# Designing a minibinder for adenylyl-sulfate kinase

Target, adenylyl-sulfate kinase: MNNGNSNNGFVVWLTGLPGTGKSTISAELTKIFQEKGFCTETMDGDEIRKGLSADLGFTKEDRQEHARRVAFVSKLLARNGVAVNVALISPYRSFREHARNEIENFVEVYVKTPLEVCMERDPKGLYAKAQQGEITDLTGYQDTYEEPLNPEVVIDTCDTTPEGAAETIVSKLDELGYFSN

Starting binder, 69 residues: MDFDEEYMEKMMKGMLDGFDKYMDADQAKFIVKFLERIVGKINDKEDKEFLKKMLRYLKKRLAKKMKKK

Computed backbone of the complex, before any changes:
Amino acid sequence: MNNGNSNNGFVVWLTGLPGTGKSTISAELTKIFQEKGFCTETMDGDEIRKGLSADLGFTKEDRQEHARRVAFVSKLLARNGVAVNVALISPYRSFREHARNEIENFVEVYVKTPLEVCMERDPKGLYAKAQQGEITDLTGYQDTYEEPLNPEVVIDTCDTTPEGAAETIVSKLDELGYFSN
Amino acid sequence: MDFDEEYMEKMMKGMLDGFDKYMDADQAKFIVKFLERIVGKINDKEDKEFLKKMLRYLKKRLAKKMKKK
């Protein structure tokens, strides 16, 4: 629990290609935020598609609405003092800028892994399926991914562990004053 | 915040349509549990009341699905 100010929630918005480890970094962040006494919540894009966004497909318009729904719930949580992790590809700059404009304490984290490394690691088998033609809308392979131009944090996954990435993000949050009330 | 309220209503309609057309009872329970968790973390009265309204509609729809099965 945040001592003395329940309105100092924030959103860490993890963007990046499929398979970059956004969810793993989010899990490490959750652990740290809980240790610091925050109420936390994770908005994982894949899990949200099983419920809140179950009516949405993978057109650009569908992906835009998915990002808007995630941003909306994250906004409510953060302004109610919750430390929110968003793990969402969010492939277009406009999607992430919308979230940034709606959410007061917003931190954009670019989880950067070169495409060829994502394809080699392929932890969900998605790139293999795309190569075989089983799927045709994989972000960063067949469909567009627009790199963030001005993120607060860039994580080069080839240079760090998930734990190290989380520590870098936490250091930025501390620098921005989100832990001081 | 008229735009936010209009967007909220549009989102709720889309979810309820998807709920009615495409979701089985287990998926519906998952959404209800997710929203209950979110509501439990919201302290502002207006924010909470909107989410409670959405939750009430979804629970009614879930109860109807359970009766038909």

The target site combines hydrophobic residues (M43, I48, L52, F72, V73, L76, L77) with charged and polar ones, including E41, K75, R79 and N80. The binder meets it with three helices and their connecting loops.

Every structure and binding effect here is predicted by computation, not measured. Each design mutates the parent sequence, meaning the best binder so far.

## Y7M/R37H/L51R

Q: Binder Y7 hydrogen-bonds to target E65 and the R69 backbone and touches R68 and F72. Binder R37 pairs with target E41, and binder L51 rests on target L76. Assume Y7M/R37H/L51R is introduced. Is binding predicted to drop?

A: Yes, sharply. No reliable binding pose emerges. Losing a salt bridge and putting charge beside a leucine could both contribute.

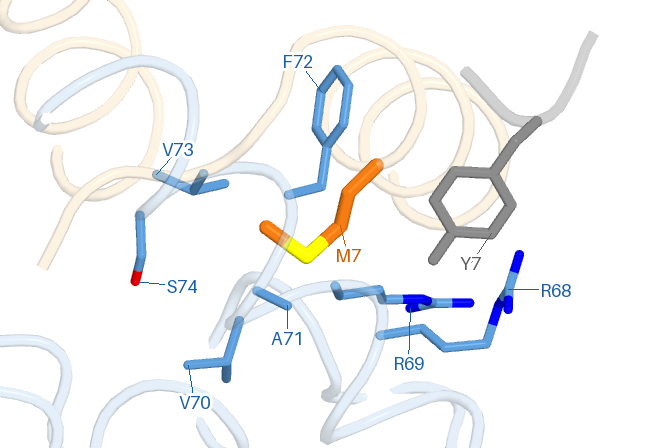
Y7M on the parent's pose near target R68, R69 and F72, with the old side chain gray, the new one orange and target residues blue. These views use one predicted model apiece and draw its polar contacts as dashes; the text goes by what most predictions agree on, which may be fewer bonds.

## M12Y/F30H

Q: Binder M12 has no steady target contact, while F30 lies against target K50. Is M12Y/F30H predicted to bind more strongly than the parent sequence?

A: No, about equally, so the parent stays. Y12 makes no steady contact either, and H30 still meets K50, suggesting that a smaller, more polar ring suffices there.

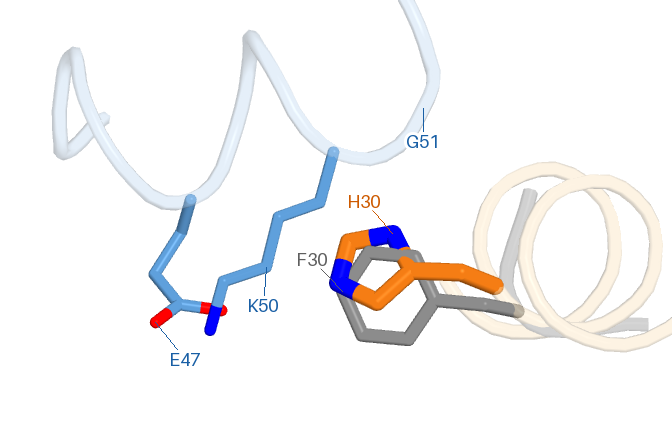
F30H beside target E47, K50 and G51.

## I38Y/I42T/N43Y

Q: Binder I38 touches target E41 and L77, and binder I42 touches target L76, L77 and N80. The binder's N43 backbone hydrogen-bonds to N80. Would I38Y/I42T/N43Y be expected to bind more weakly or more strongly?

A: More weakly, most likely. Y38 adds target V73 and Y43 bonds to the target's R79 backbone, but T42 loses both leucines. Threonine may be too small and polar to cover them.

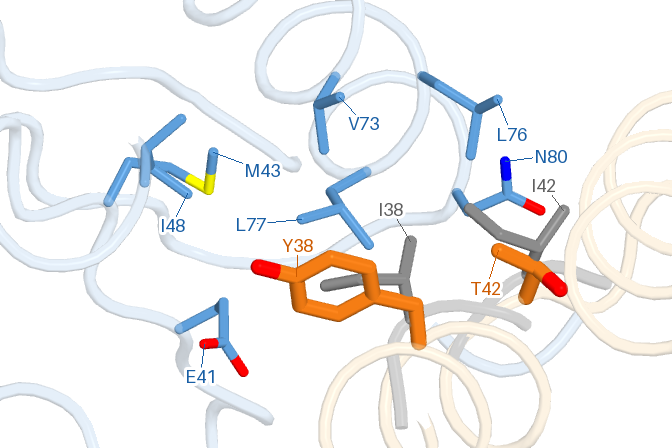
I38Y and I42T near target E41, V73, L76, L77 and N80.

## M1I/G18L

Q: Binder M1 grazes target R79, and binder G18 grazes target D55. Does predicted binding rise after M1I/G18L?

A: No, it falls. I1 has no steady contact and L18 presses against D55, while binder Y7 and M11 lose target E65 and R69, respectively. Leucine's bulk may displace the first helix.

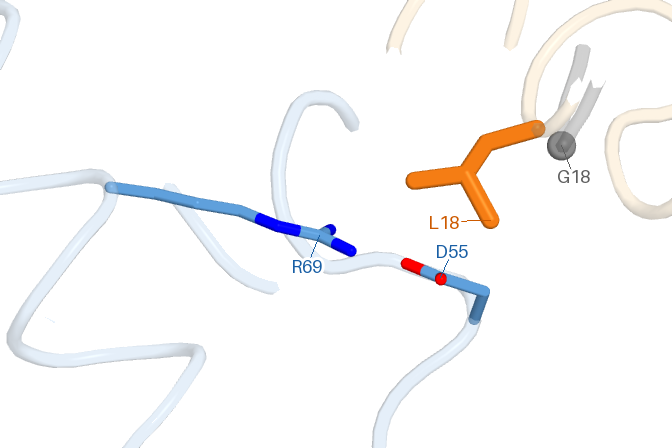
G18L near target D55 and R69, with the old binder laid onto the new pose.

## D4S/D47V/L51R

Q: Binder D4 forms a salt bridge with target K75, near E102. Binder D47 bonds to target R79 and N80 and, like binder L51, touches target L76. What happens to predicted binding with D4S/D47V/L51R?

A: It deteriorates. S4 touches target F72, V47 only brushes L76, and R51 has no steady contact. The lost salt bridges and reduced cover over L76 are plausible causes.

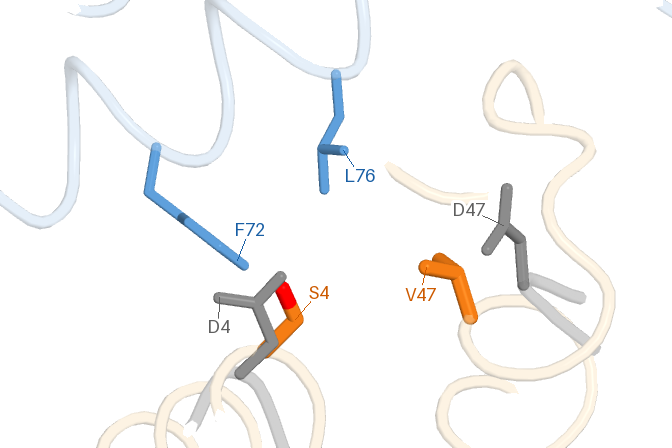
D47V and D4S near target F72 and L76, with the old binder laid onto the new pose.

## Y7E/G14I

Q: Binder Y7 lies among target E65, R68, R69 and F72, and binder G14 grazes target D55. How should Y7E/G14I rank against the parent sequence in predicted binding?

A: Above it, and it becomes the parent. E7 keeps F72 and forms a salt bridge with target K75, despite the like charge of target E102 nearby. I14 brushes target E65, R68 and R69. The new charge pair may help, as may isoleucine's greater helix propensity compared with glycine.

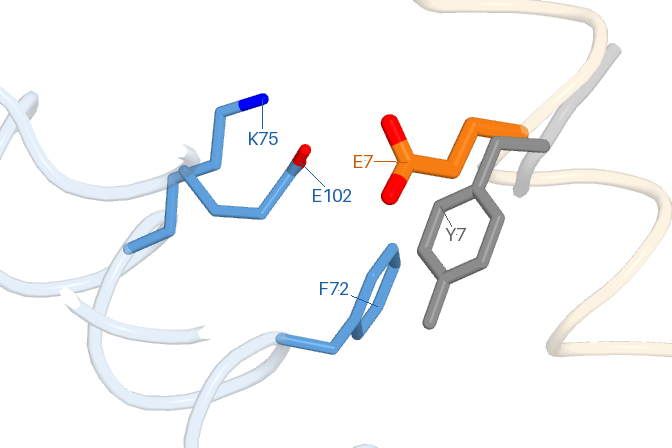
Y7E near target F72, K75 and E102, with the old binder laid onto the new pose.

## M15F/K41E/N43A

Q: Binder M15 touches target L52. Binder K41 touches target C39, hydrogen-bonds to the T40 backbone and pairs with E41, while the binder's N43 backbone bonds to target N80. Is M15F/K41E/N43A predicted to reduce binding?

A: Yes, greatly. F15 and A43 preserve the old contacts, but the binder's new glutamate loses the T40 bond and faces target E41. Turning attraction into repulsion is the likeliest cause.

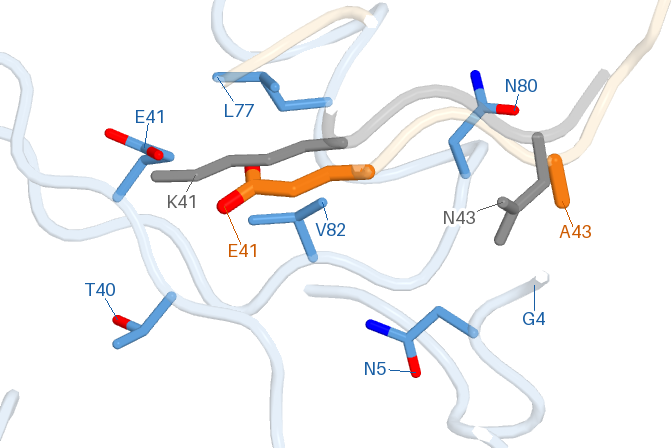
K41E and N43A near target T40, E41 and N80.

## I14Y/Q27L/I38K

Q: Binder I14 brushes target E65, R68 and R69, binder Q27 touches target A54, and binder I38 meets target E41 and L77. Is I14Y/Q27L/I38K a stronger predicted binder than the parent sequence?

A: No, far weaker, with no dependable pose. Lysine could complement target E41, but its charge may be poorly accommodated beside L77. The other mutations could also contribute.

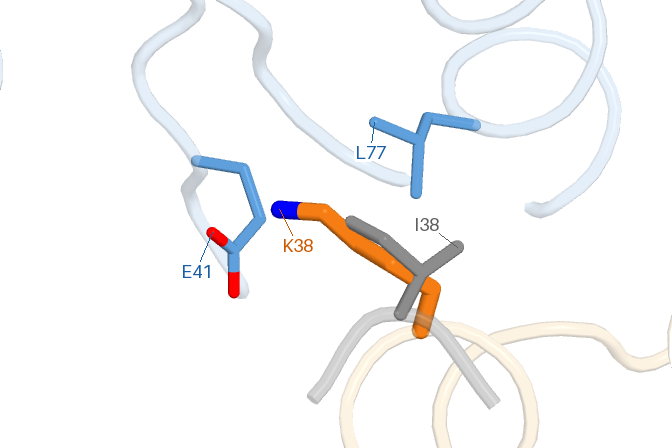
I38K beside target E41 and L77.

## E7I/K41E

Q: Binder E7 meets target F72 and K75, and binder K41 engages target C39, T40 and E41. Would E7I/K41E be expected to weaken or strengthen binding?

A: Weaken it, by a wide margin. I7 retains F72 but cannot pair with K75, and the new glutamate again faces target E41. Both lost salt bridges probably matter.

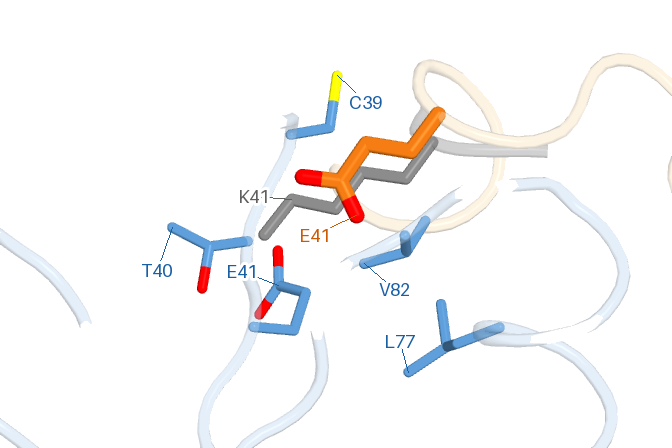
K41E beside target C39, T40 and E41.

## D4L/I38R/L51F

Q: Binder D4 now pairs with target R79. Binder I38 touches target E41 and L77, and binder L51 touches target L76. Does predicted binding rise after D4L/I38R/L51F?

A: No, it falls steeply, and no convincing pose is found. Like lysine, arginine at binder position 38 may be a poor neighbor for L77, though its effect is not isolated.

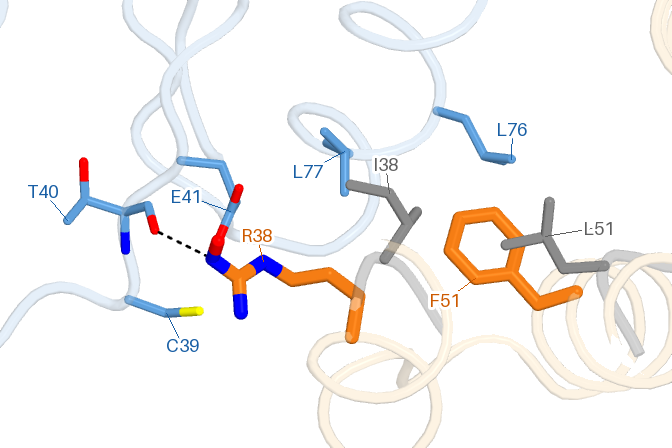
I38R and L51F near target E41, L76 and L77.

## Q27L/R37L/K41R

Q: Binder Q27 touches target A54. Binder R37 and K41 both pair with target E41, and K41 also meets target C39 and T40. What happens to predicted binding with Q27L/R37L/K41R?

A: It deteriorates severely, leaving the pose uncertain. Leucine cannot replace R37's salt bridge, and arginine, though still positive, may not fit where lysine does.

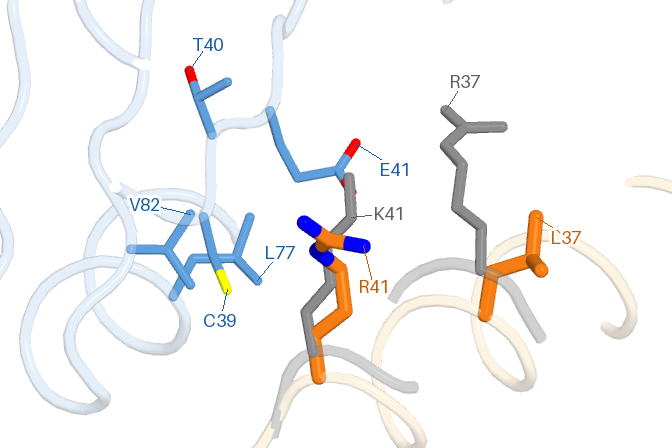
K41R and R37L near target C39, T40 and E41.

## M8L/I42Y

Q: Binder M8 rests on target F72, and binder I42 on target L77 and N80. Where should M8L/I42Y rank in predicted binding?

A: Far below the parent sequence. Without a trustworthy pose, contacts cannot explain why. Tyrosine may be too bulky for this loop position, or branched leucine may fit poorly against F72.

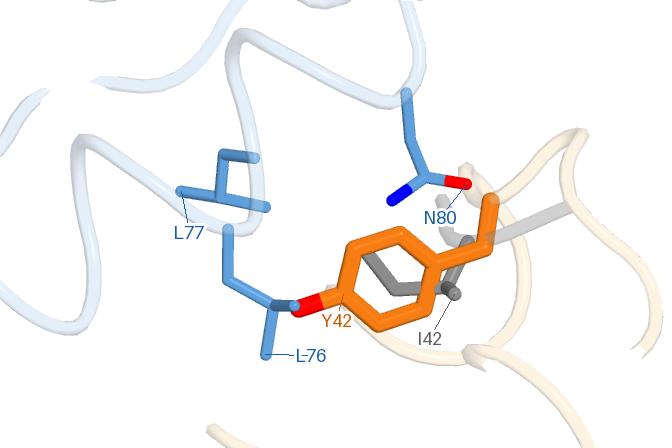
I42Y beside target L76, L77 and N80.

## K41A/I42A

Q: Binder K41 engages target C39, T40 and E41, while binder I42 touches target L77 and N80. Assume both become alanine. Is binding predicted to drop?

A: Yes, heavily, and the pose shifts. A41 keeps only C39 and A42 only N80. No repulsion is introduced, which suggests that at least one original side chain helps anchor the binder.

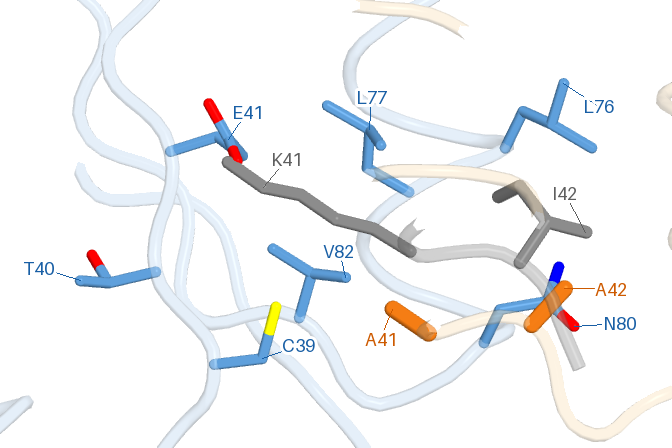
K41A and I42A near target C39, T40, E41, L77 and N80.

## M15L/L35F

Q: Binder M15 touches target L52, while binder L35 has no steady target contact. Is M15L/L35F a stronger predicted binder than the parent sequence?

A: Yes, stronger, and it becomes the parent. L15 keeps L52 and adds target R69, and F35 also reaches L52. Fuller burial of that leucine probably outweighs binder E7's lost contact with target F72.

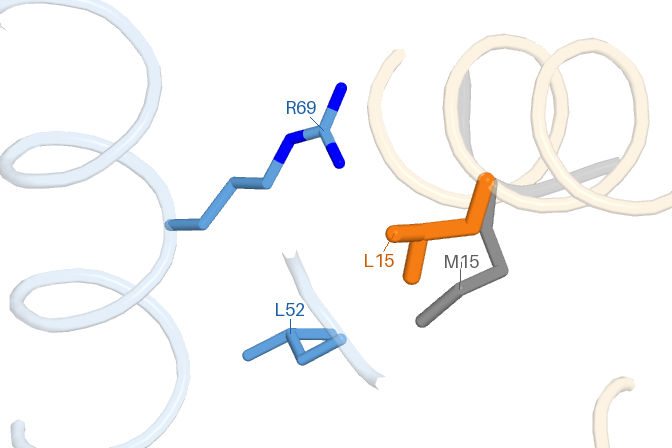
M15L beside target L52 and R69.

## F3P/K10D/Y57Q

Q: Binder F3, K10 and Y57 make no steady target contacts. Would F3P/K10D/Y57Q be expected to bind more weakly or more strongly?

A: More strongly, most likely, and all three carry forward. The new residues make no steady contacts either, so the interface offers no direct explanation. Proline near a helix's start might favor the binder's fold.

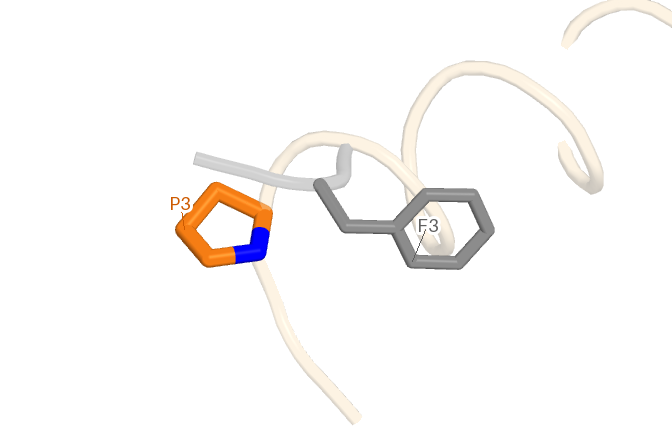
F3P, with the old binder laid onto the new pose and no target residue close enough to draw.

## D4R/F35E/D47L

Q: Binder D4 pairs with target K75 and R79, binder F35 covers target L52, and binder D47 bonds to target R79 and N80. Does predicted binding rise after D4R/F35E/D47L?

A: No, it plunges, with no reliable pose. Removing both aspartates plausibly leaves the target's positive patch without enough partners, and glutamate is a poor match for hydrophobic L52.

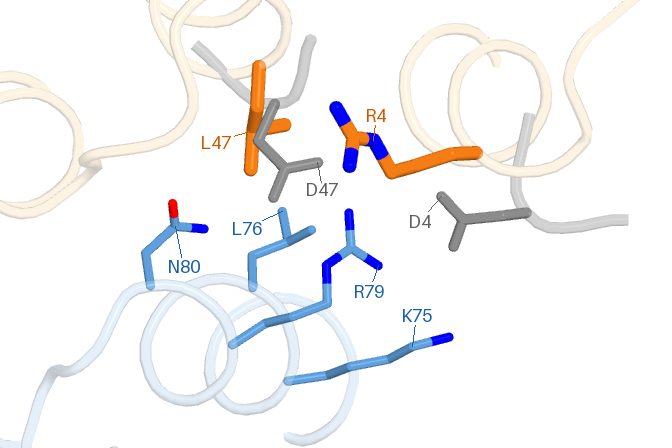
D47L and D4R near target K75, L76, R79 and N80.

## M8K/F30H/I31L

Q: Binder M8 touches target F72, binder F30 touches target K50 and G51, and binder I31 touches target G51 and L52. What happens to predicted binding with M8K/F30H/I31L?

A: It improves, giving a new parent. All three positions keep their partners, although K8 sits near the like charge of target R79, and binder F50 gains target L76. Since F30H earlier appeared in a neutral design, a subtle repacking by K8 or L31 may be responsible.

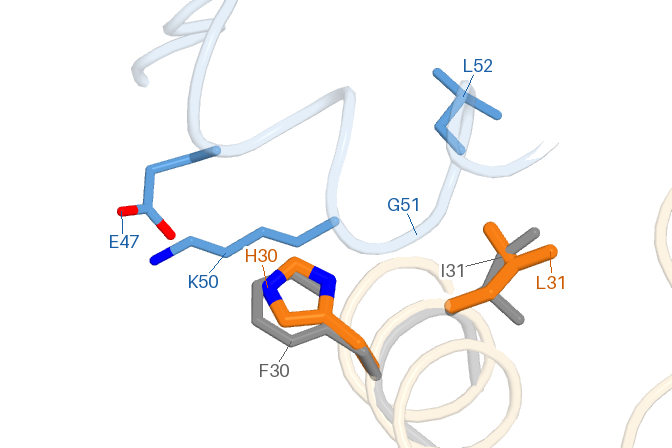
F30H and I31L near target K50, G51 and L52.

## L15Y/K41I

Q: Binder L15 touches target L52 and R69, and binder K41 engages target C39, T40 and E41. How should L15Y/K41I rank against the parent sequence in predicted binding?

A: Far below it. Y15 keeps both partners. I41 touches target C39 and E41 but makes neither the salt bridge nor the T40 hydrogen bond, suggesting that hydrophobic contact cannot replace lysine's amino group.

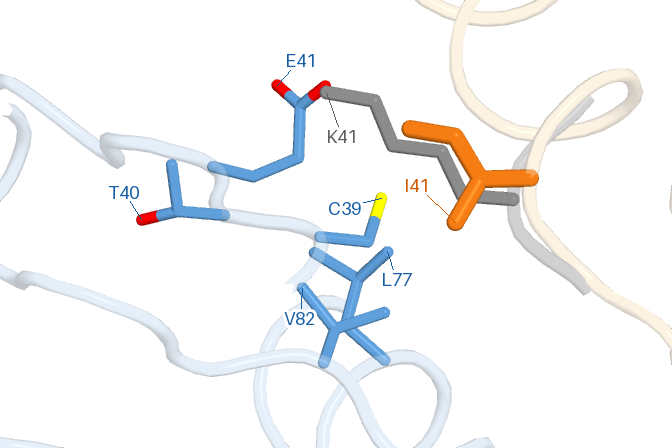
K41I beside target C39, T40 and E41.

## What the target wants from a binder

The best design combines Y7E/G14I, M15L/L35F, F3P/K10D/Y57Q and M8K/F30H/I31L. It is predicted to bind far better than the start, with a confidently modelled interface.

Final binder: MDPDEEEKEDMMKILLDGFDKYMDADQAKHLVKFFERIVGKINDKEDKEFLKKMLRQLKKRLAKKMKKK

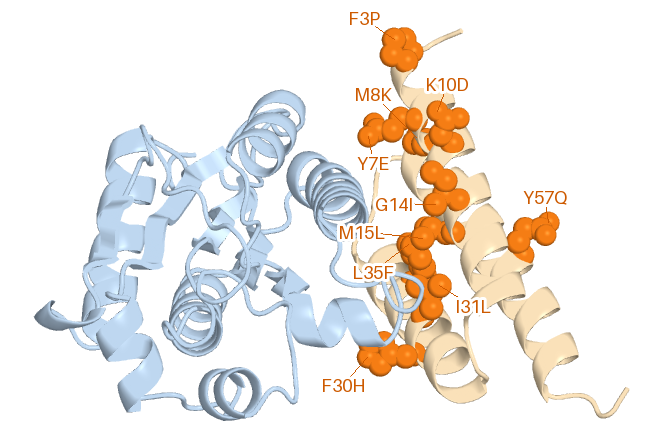
The final complex, with the target pale blue, the binder pale orange and side chains that differ from the start as orange spheres.

Because mutations come in groups, individual preferences remain inferences. The predictions favor complementary charges: binder K41 and R37 against target E41, and acidic residues at binder positions 4, 7 and 47 against target K75 and R79. Every design replacing K41 is predicted to bind far worse, even with arginine.

They also favor well-fitted hydrophobic side chains. Binder L15, L31, F34 and F35 surround target L52, binder I38 and I42 cover target L77, and binder F50 and L51 cover target L76. Binder M11 rests on target F72, and the backbone of binder residues 43 and 44 bonds to target N80. Histidine is tolerated at binder position 30.

On the binder, the predictions argue against losing those charge pairs, placing charge at 35, 38 or 51, shrinking or enlarging I42, and putting an aromatic ring at 15 or 38.